# Substitutions in a minibinder against a DjlA domain protein

The target was the co-chaperone DjlA N-terminal domain-containing protein from Alphaproteobacteria.

Target sequence: MARVQERIDMDKPTGSTVSPQEALIYAMVTLSAVDRQMTDRELRKIGDVVNTLPIFGGFDTDRLIAVAEACAAITREDDGLHAVLATIATSLPKKLHETAYALAVEVAAADLHVEQEELRFLELLRDVLDVDALTAAAIERGARARYRTL

Starting binder sequence: SVVERLREELRRIMESDLGPEEKLEALMRLLEETRRELRELRRRLREAGEGGDSEWRRRAREVIRELKELLMEIISKMKRAVDEMELEAERANR

Here is the predicted structure of the unmutated complex.
């Protein structure tokens, strides 16, 4: 069983599954990759999240770049955003849906200027993960409060 | 139309007696087919450019919008199938 999982199910149709930890990383990376190259600030934030949050316990941080590259490869295809959303939706347990949204918002807030494409991804992610409006607003407001500057 | 055919297939999958795992597999195939149709229509629209038939271009853009909406519907149904699989697994563990 474990050896089959480690082969990475490359034979699966588009929309195949990844680990829950990888799906969370996809949510953060896709936000950054949708409209441009990731900023140094966004990359540092993703690294900090992976190194500190309990949900990433046991995740091999040396794999972060490879996971991010796999995600970016998907997003480079026409309408690759929908493929990433399908992967996230099929790979995250329901209890982590709000977590995924919160992490995507955190990365967006780290880059104090949010582009139209980033806003569109957040809306789609919220809809796919069925994050209710009150919860989404609370997450967004909390991120805004944390990343305010003088 | 291509959109009508794809929507009928979505309806057939959702109204079937398939369990959630089989529904998910069927939805994944439909998602990929829908993405292929969207990519092909976008390619044709780019190749037609400004010199193409303006009514055809208008209809093509409308179909693109409908295909994007359908993609989101398929993904939503995929999520529901995954949620049902999780619920079944939880019931089996009790």
């Amino acid at each position: 069983m474990a050896r089959v999982q480690e082969r990475i199910d490359m034979d699966k149709p588009t929309g195949s599954t990844v680990s829950p930890q990888e799906a969370l990383i996809y949510a953060m990376v896709t936000l950054s990759a949708v409209d441009r190259q990731m900023t140094d600030r966004e990359l540092r934030k993703i690294g900090d999240v992976v190194n500190t949050l309990p949900i990433f316990g046991g995740f091999d941080t040396d794999r972060l770049i490879a996971v991010a590259e796999a995600c970016a490869a998907i997003t480079r295809e026409d309408d690759g955003l929908h493929a990433v959303l399908a992967t996230i939706a099929t790979s995250l347990p329901k209890k982590l849906h709000e977590t995924a949204y919160a992490l995507a918002v955190e990365v967006a807030a780290a880059d104090l200027h949010v582009e139209q494409e980033e806003l569109r991804f957040l809306e789609l992610l919220r809809d796919v993960l069925d994050v209710d409006a009150l919860t989404a607003a609370a997450i967004e407001r909390g991120a805004r409060a944390r990343y305010r500057t003088l | 139309s291509v959109v009508e055919r794809l929507r009928e297939e979505l309806r057939r999958i959702m109204e079937s007696d398939l369990g959630p795992e089989e529904k998910l597999e069927a939805l994944m195939r439909l998602l990929e087919e829908t993405r292929r149709e969207l990519r092909e229509l976008r390619r044709r629209l780019r190749e037609a450019g400004e010199g193409g038939d303006s009514e055809w271009r208008r209809r093509a853009r409308e179909v693109i919008r409908e295909l994007k909406e359908l993609l989101m519907e398929i993904i939503s149904k995929m999520k529901r199938a995954v949620d049902e699989m999780e619920l079944e697994a939880e019931r089996a563990n009790r």

All structures here were computed rather than measured, and every effect on binding is a prediction drawn from them.

## Ile75 to Trp

Changing binder Ile75 to Trp caused a large predicted loss against the starting design, which served as the reference. In the third helix, isoleucine had nestled among target His82, Leu85, Ala86 and Val128. The mutant could not be placed reliably, which suggested that the indole was too bulky for this mostly nonpolar patch.

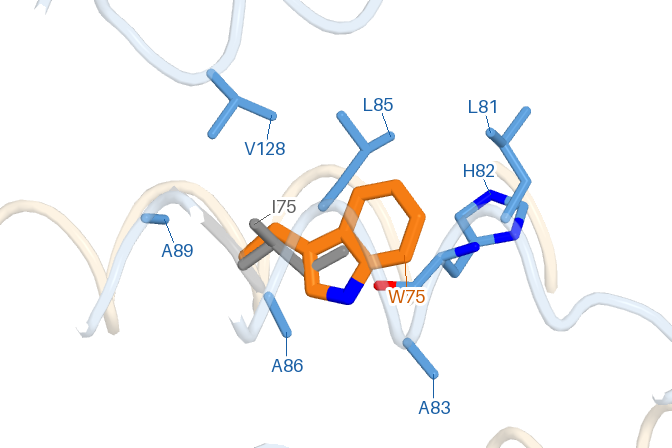
Ile75 to Trp laid onto the earlier design's pose, with the old side chain gray, the new one orange and target residues, including His82, Leu85, Ala86 and Val128, blue. Throughout, dashed lines are the polar contacts of just the one model drawn; the description keeps to bonds found in a majority of the models.

## Glu32 to Phe

Glu32 to Phe, in the binder's second helix, left predicted binding about level. Neither side chain held a steady contact with the target in this comparison, and glutamate stayed.

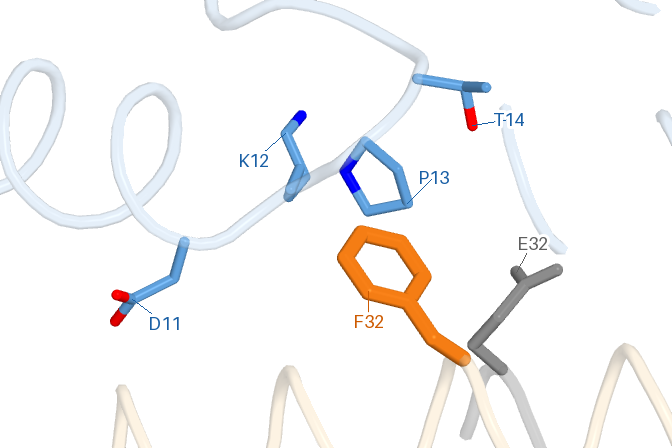
Glu32 to Phe, with target Asp11, Lys12, Pro13 and Thr14.

## Glu86 to Met

The substitution of Glu86 to Met brought a predicted loss. Late in the third helix, glutamate had rested against target Pro93 and hydrogen-bonded to the backbone of Lys94. Methionine is a poor acceptor and probably could not replace that bond, although the mutant's binding position was uncertain.

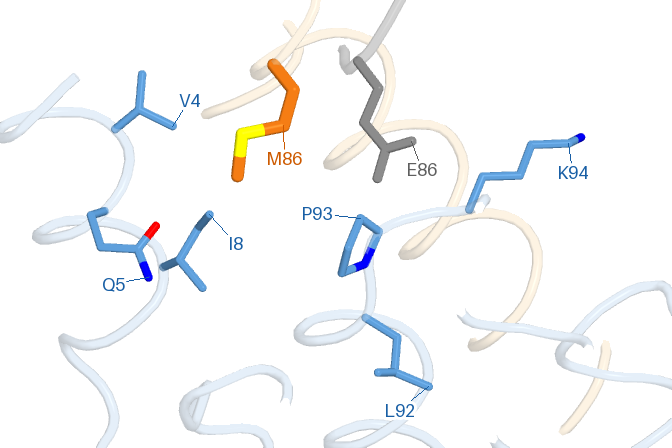
Glu86 to Met, with target Leu92, Pro93 and Lys94.

## Arg35 to Glu and Glu86 to Gln

Pairing Arg35 to Glu with Glu86 to Gln gave a predicted loss. The first reversed a charge that had formed a salt bridge with target Glu77, and the second neutralized the group bonded to the Lys94 backbone. Either could have contributed, and no dependable model of the complex emerged.

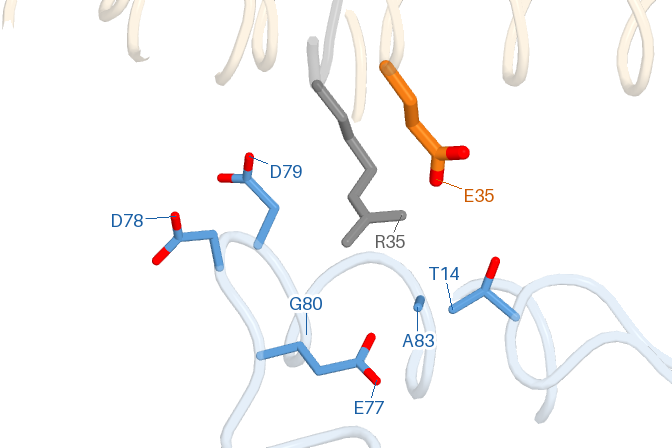
Arg35 to Glu, with target Glu77, Asp78 and Asp79.

## Lys79 to Thr and Glu86 to Arg

The mutant carrying Lys79 to Thr and Glu86 to Arg suffered a large predicted loss. Lysine had lain against target His97, Val128 and Leu129. Threonine may have lacked the reach, while arginine could not accept a hydrogen bond as glutamate did. The mutant's placement was unresolved, and the two effects could not be separated.

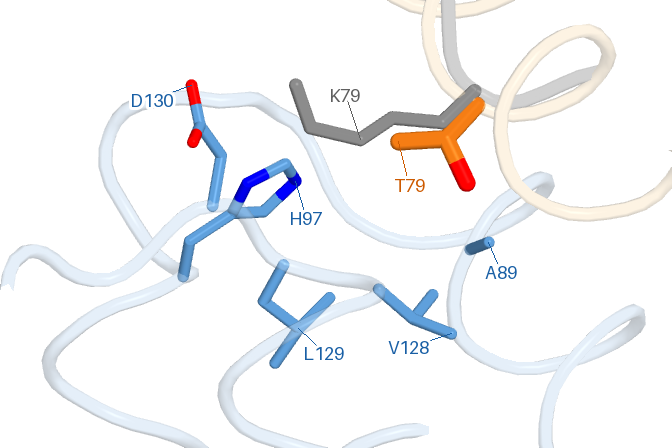
Lys79 to Thr laid onto the earlier design's pose, with target His97, Val128 and Leu129.

## Leu24 to Lys and Arg42 to Lys

With Leu24 to Lys and Arg42 to Lys, both in the second helix, the prediction hardly moved, and neither was kept. Position 24 remained peripheral, grazing target Thr90 and now Thr17. Lys42 preserved the salt bridge to target Asp79 and added one to Asp78, so one cation apparently stood in for another.

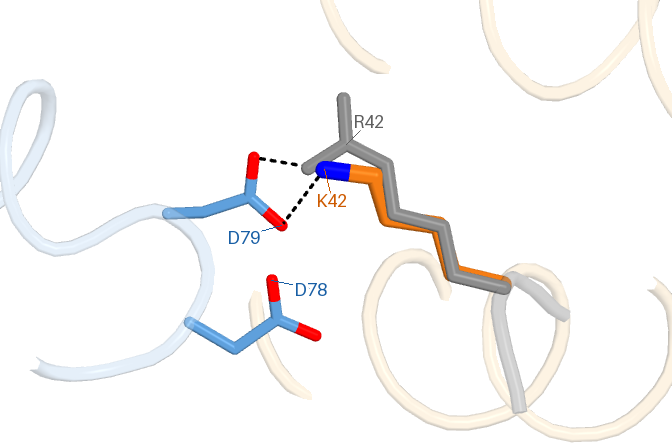
Arg42 to Lys, with target Asp78 and Asp79.

## Leu24 to Ala and Val82 to Met

Leu24 to Ala combined with Val82 to Met produced a large predicted loss. Valine had leaned on target Thr90, which leucine only brushed. The mutant had no trustworthy bound arrangement, and these modest contacts explained neither the size of the loss nor which substitution caused it.

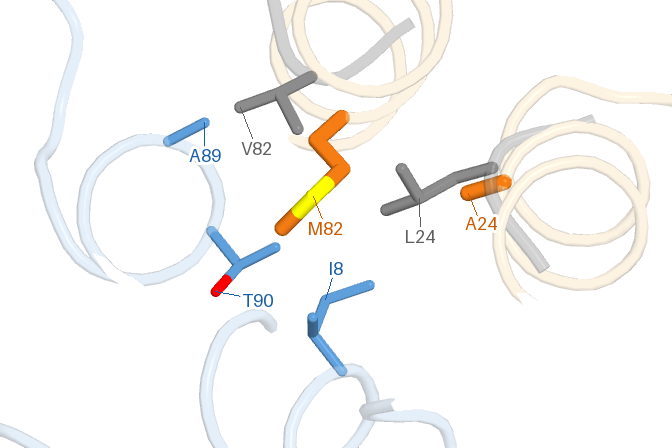
Val82 to Met and Leu24 to Ala, with target Ile8, Ala89 and Thr90.

## Val82 to Lys

Val82 to Lys was essentially neutral for predicted binding and was not adopted. Lysine lay against target Thr90 as valine had, perhaps using its methylene groups as a nonpolar surface. This third-helix position could therefore accommodate a longer side chain.

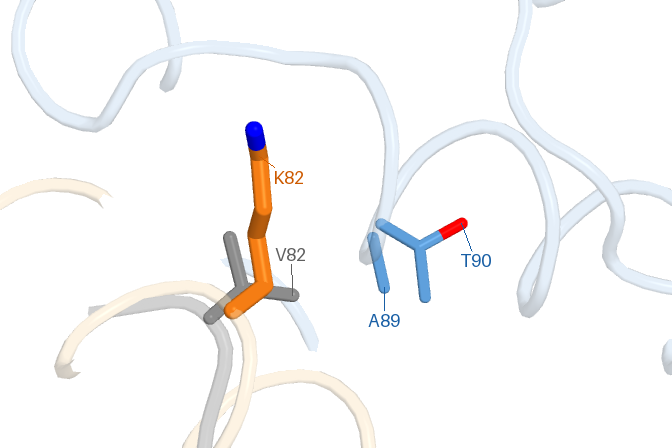
Val82 to Lys, with target Ala89 and Thr90.

## Ser76 to Arg

Changing Ser76 to Arg yielded a large predicted gain. Serine had made no lasting contact from its place in the third helix, whereas arginine formed a salt bridge with target Asp127. Its length and charge plausibly secured the edge of the nonpolar patch held by binder Met72 and Ile75. This mutant became the reference.

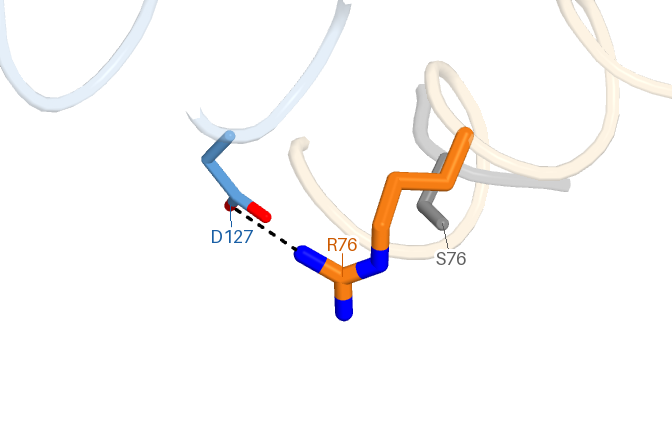
Ser76 to Arg, with target Asp127.

## Arg42 to Lys and Ile75 to Tyr

Together, Arg42 to Lys and Ile75 to Tyr led to a large predicted loss. In this reference Arg42 only skimmed target Asp78 and Asp79, while Ile75 still occupied its patch; the mutant's own contacts could not be established. Tyrosine was the likelier cause, since Lys42 had been tolerated earlier and another aromatic residue at position 75 had not.

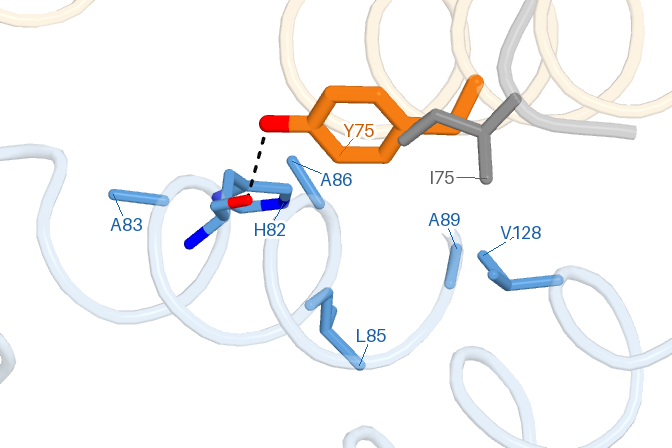
Ile75 to Tyr, with target His82, Leu85, Ala86 and Val128.

## Lys68 to Ser and Leu87 to Glu

Lys68 to Ser and Leu87 to Glu, both in the third helix, gave a predicted gain. Lysine had touched target His82 but lay near the positive Arg120, and serine removed that likely repulsion while keeping only a glancing contact with His82. Glu87 came just within reach of target Lys94, where leucine had had no steady partner.

Binder Arg35 also gained contact with target Ala83, and Arg42 a salt bridge with Asp78. Neither substitution could be credited alone, and both entered the reference.

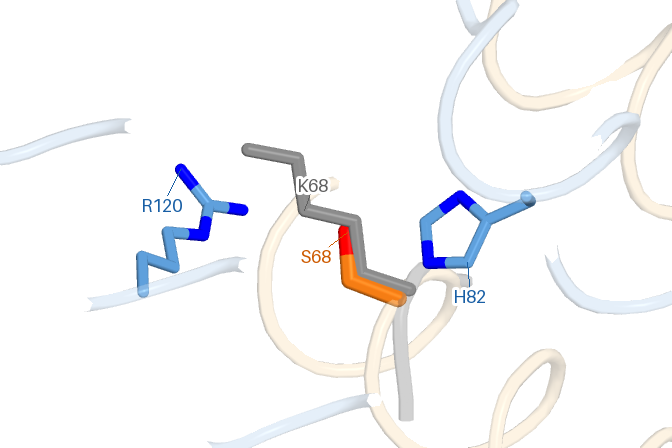
Lys68 to Ser, with target His82 and Arg120.

## Asp83 to Met

For Asp83 to Met, the result was a predicted loss. Both side chains met target Lys94, but only aspartate complemented its charge. Nearby, binder Lys79 lost hydrogen bonds to target His97 and the Leu92 backbone, and Glu86 left Pro93. New contacts with target Val128 and Thr90 apparently did not compensate.

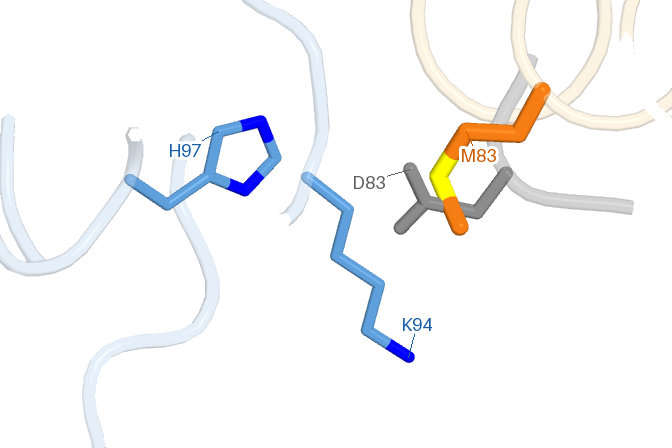
Asp83 to Met, with target Lys94 and His97.

## Arg59 to Glu

Reversing a charge with Arg59 to Glu made no appreciable predicted difference. Neither residue engaged the target from this site early in the third helix, and the reference stood.

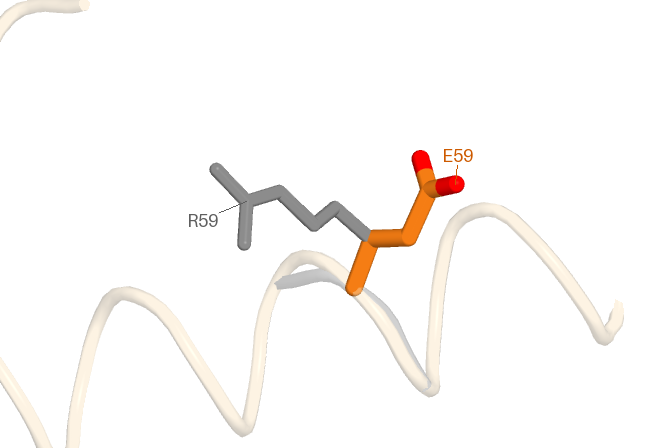
Arg59 to Glu, with the old binder laid onto the new pose and no target residue near enough to draw.

## Leu31 to Phe

The substitution of Leu31 to Phe brought a predicted gain. Leucine had scarcely reached target Ala86 from the second helix, but the phenyl ring settled against His82, Ala83 and Ala86, probably filling space left open before. Binder Arg35 exchanged its Ala83 contact for a hydrogen bond to the target's Asp78 backbone, while Glu86 lost its bond to Lys94. Phe31 joined the reference.

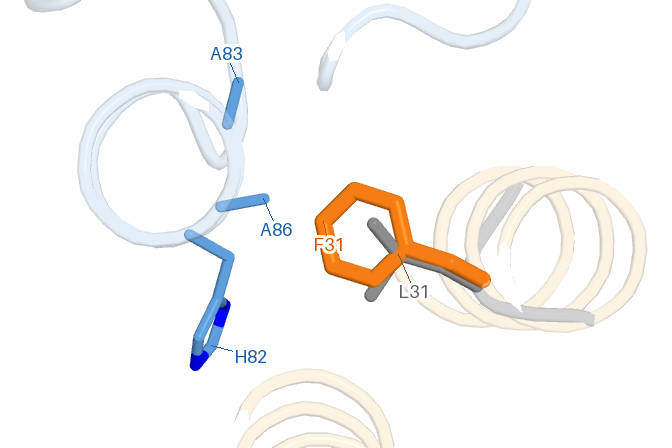
Leu31 to Phe, with target His82, Ala83 and Ala86.

## Met28 to Ile

Met28 to Ile registered neither a predicted gain nor a loss and was set aside. Isoleucine gave up methionine's contact with target Pro13, while binder Glu86 regained its bond to the Lys94 backbone. These changes may have been minor, or may have cancelled.

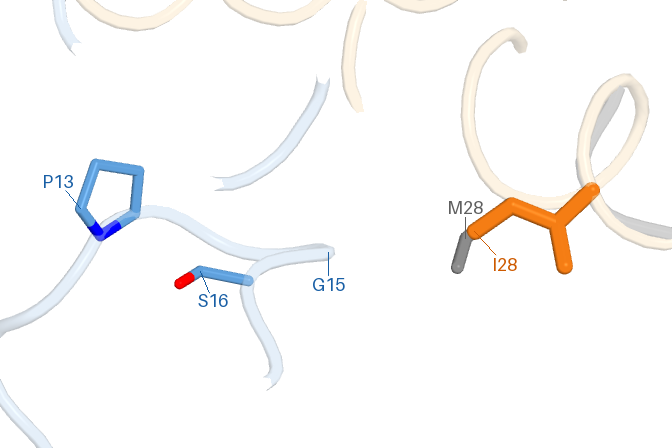
Met28 to Ile, with target Pro13, Gly15 and Ser16.

## Arg42 to His

After Arg42 to His, predicted binding was much the same, so arginine remained. Histidine only grazed target Asp78, where arginine had formed salt bridges with both Asp78 and Asp79. Neighboring binder arginines may have been enough to serve this acidic loop.

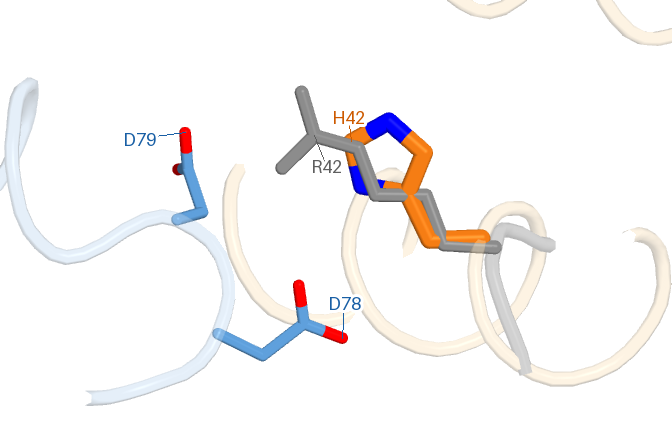
Arg42 to His, with target Asp78 and Asp79.

## Phe31 to Tyr

Adding a hydroxyl through Phe31 to Tyr resulted in a predicted loss. Tyrosine still lay against target Ala86, but hydrogen-bonded to the backbones of His82 and Ala83 in place of phenylalanine's packing. Binder Glu86 recovered its bond to Lys94, while Arg35, Arg39 and Arg42 lost contacts with the acidic loop. The new bonds may not have repaid the cost of removing the hydroxyl from water and fitting it in.

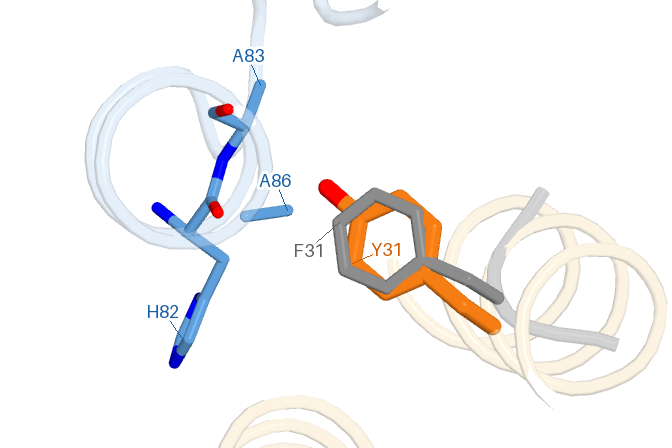
Phe31 to Tyr, with target His82, Ala83 and Ala86.

## The resulting design

The best design carried Leu31 to Phe, Lys68 to Ser, Ser76 to Arg and Leu87 to Glu. It showed a large predicted gain over the start, with a confidently modeled interface.

Final binder sequence: SVVERLREELRRIMESDLGPEEKLEALMRLFEETRRELRELRRRLREAGEGGDSEWRRRAREVIRELSELLMEIIRKMKRAVDEMEEEAERANR

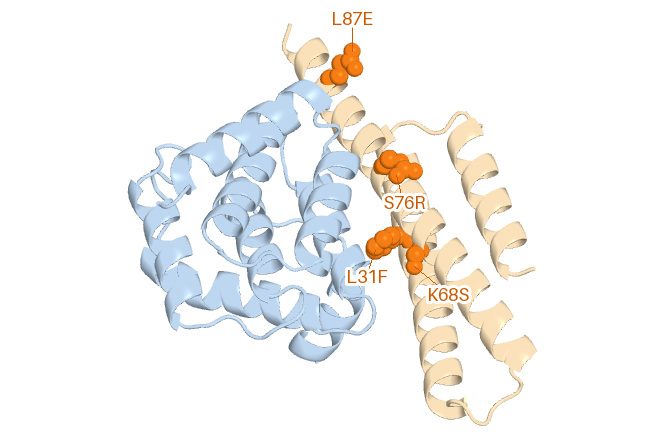
The whole final complex, with the target pale blue, the binder pale orange and side chains that differ from the start as orange spheres.

## What the predictions favored

The predictions favored a nonpolar center, with binder Phe31, Leu71, Met72 and Ile75 covering the target surface around His82, Leu85, Ala86 and Val128. Position 31 did best with an aromatic ring lacking a hydroxyl. Position 75 favored isoleucine, and both mutants with an aromatic residue there showed large predicted losses.

Around that center, complementary charge was preferred. Binder Arg76 reached target Asp127, while Arg35, Arg39, Arg42 and Arg46 faced the loop bearing Asp78 and Asp79, although position 42 also accepted lysine or histidine. A small neutral residue at 68, near target Arg120, and an acid at 87 were favored as a pair.

Toward target Pro93, Lys94 and His97, the predictions favored keeping the binder's long Lys79 and its acidic Asp83 and Glu86. The clearest changes to avoid were aromatic bulk at position 75, a hydroxyl on the ring at 31, and methionine in place of the acid at 83 or 86.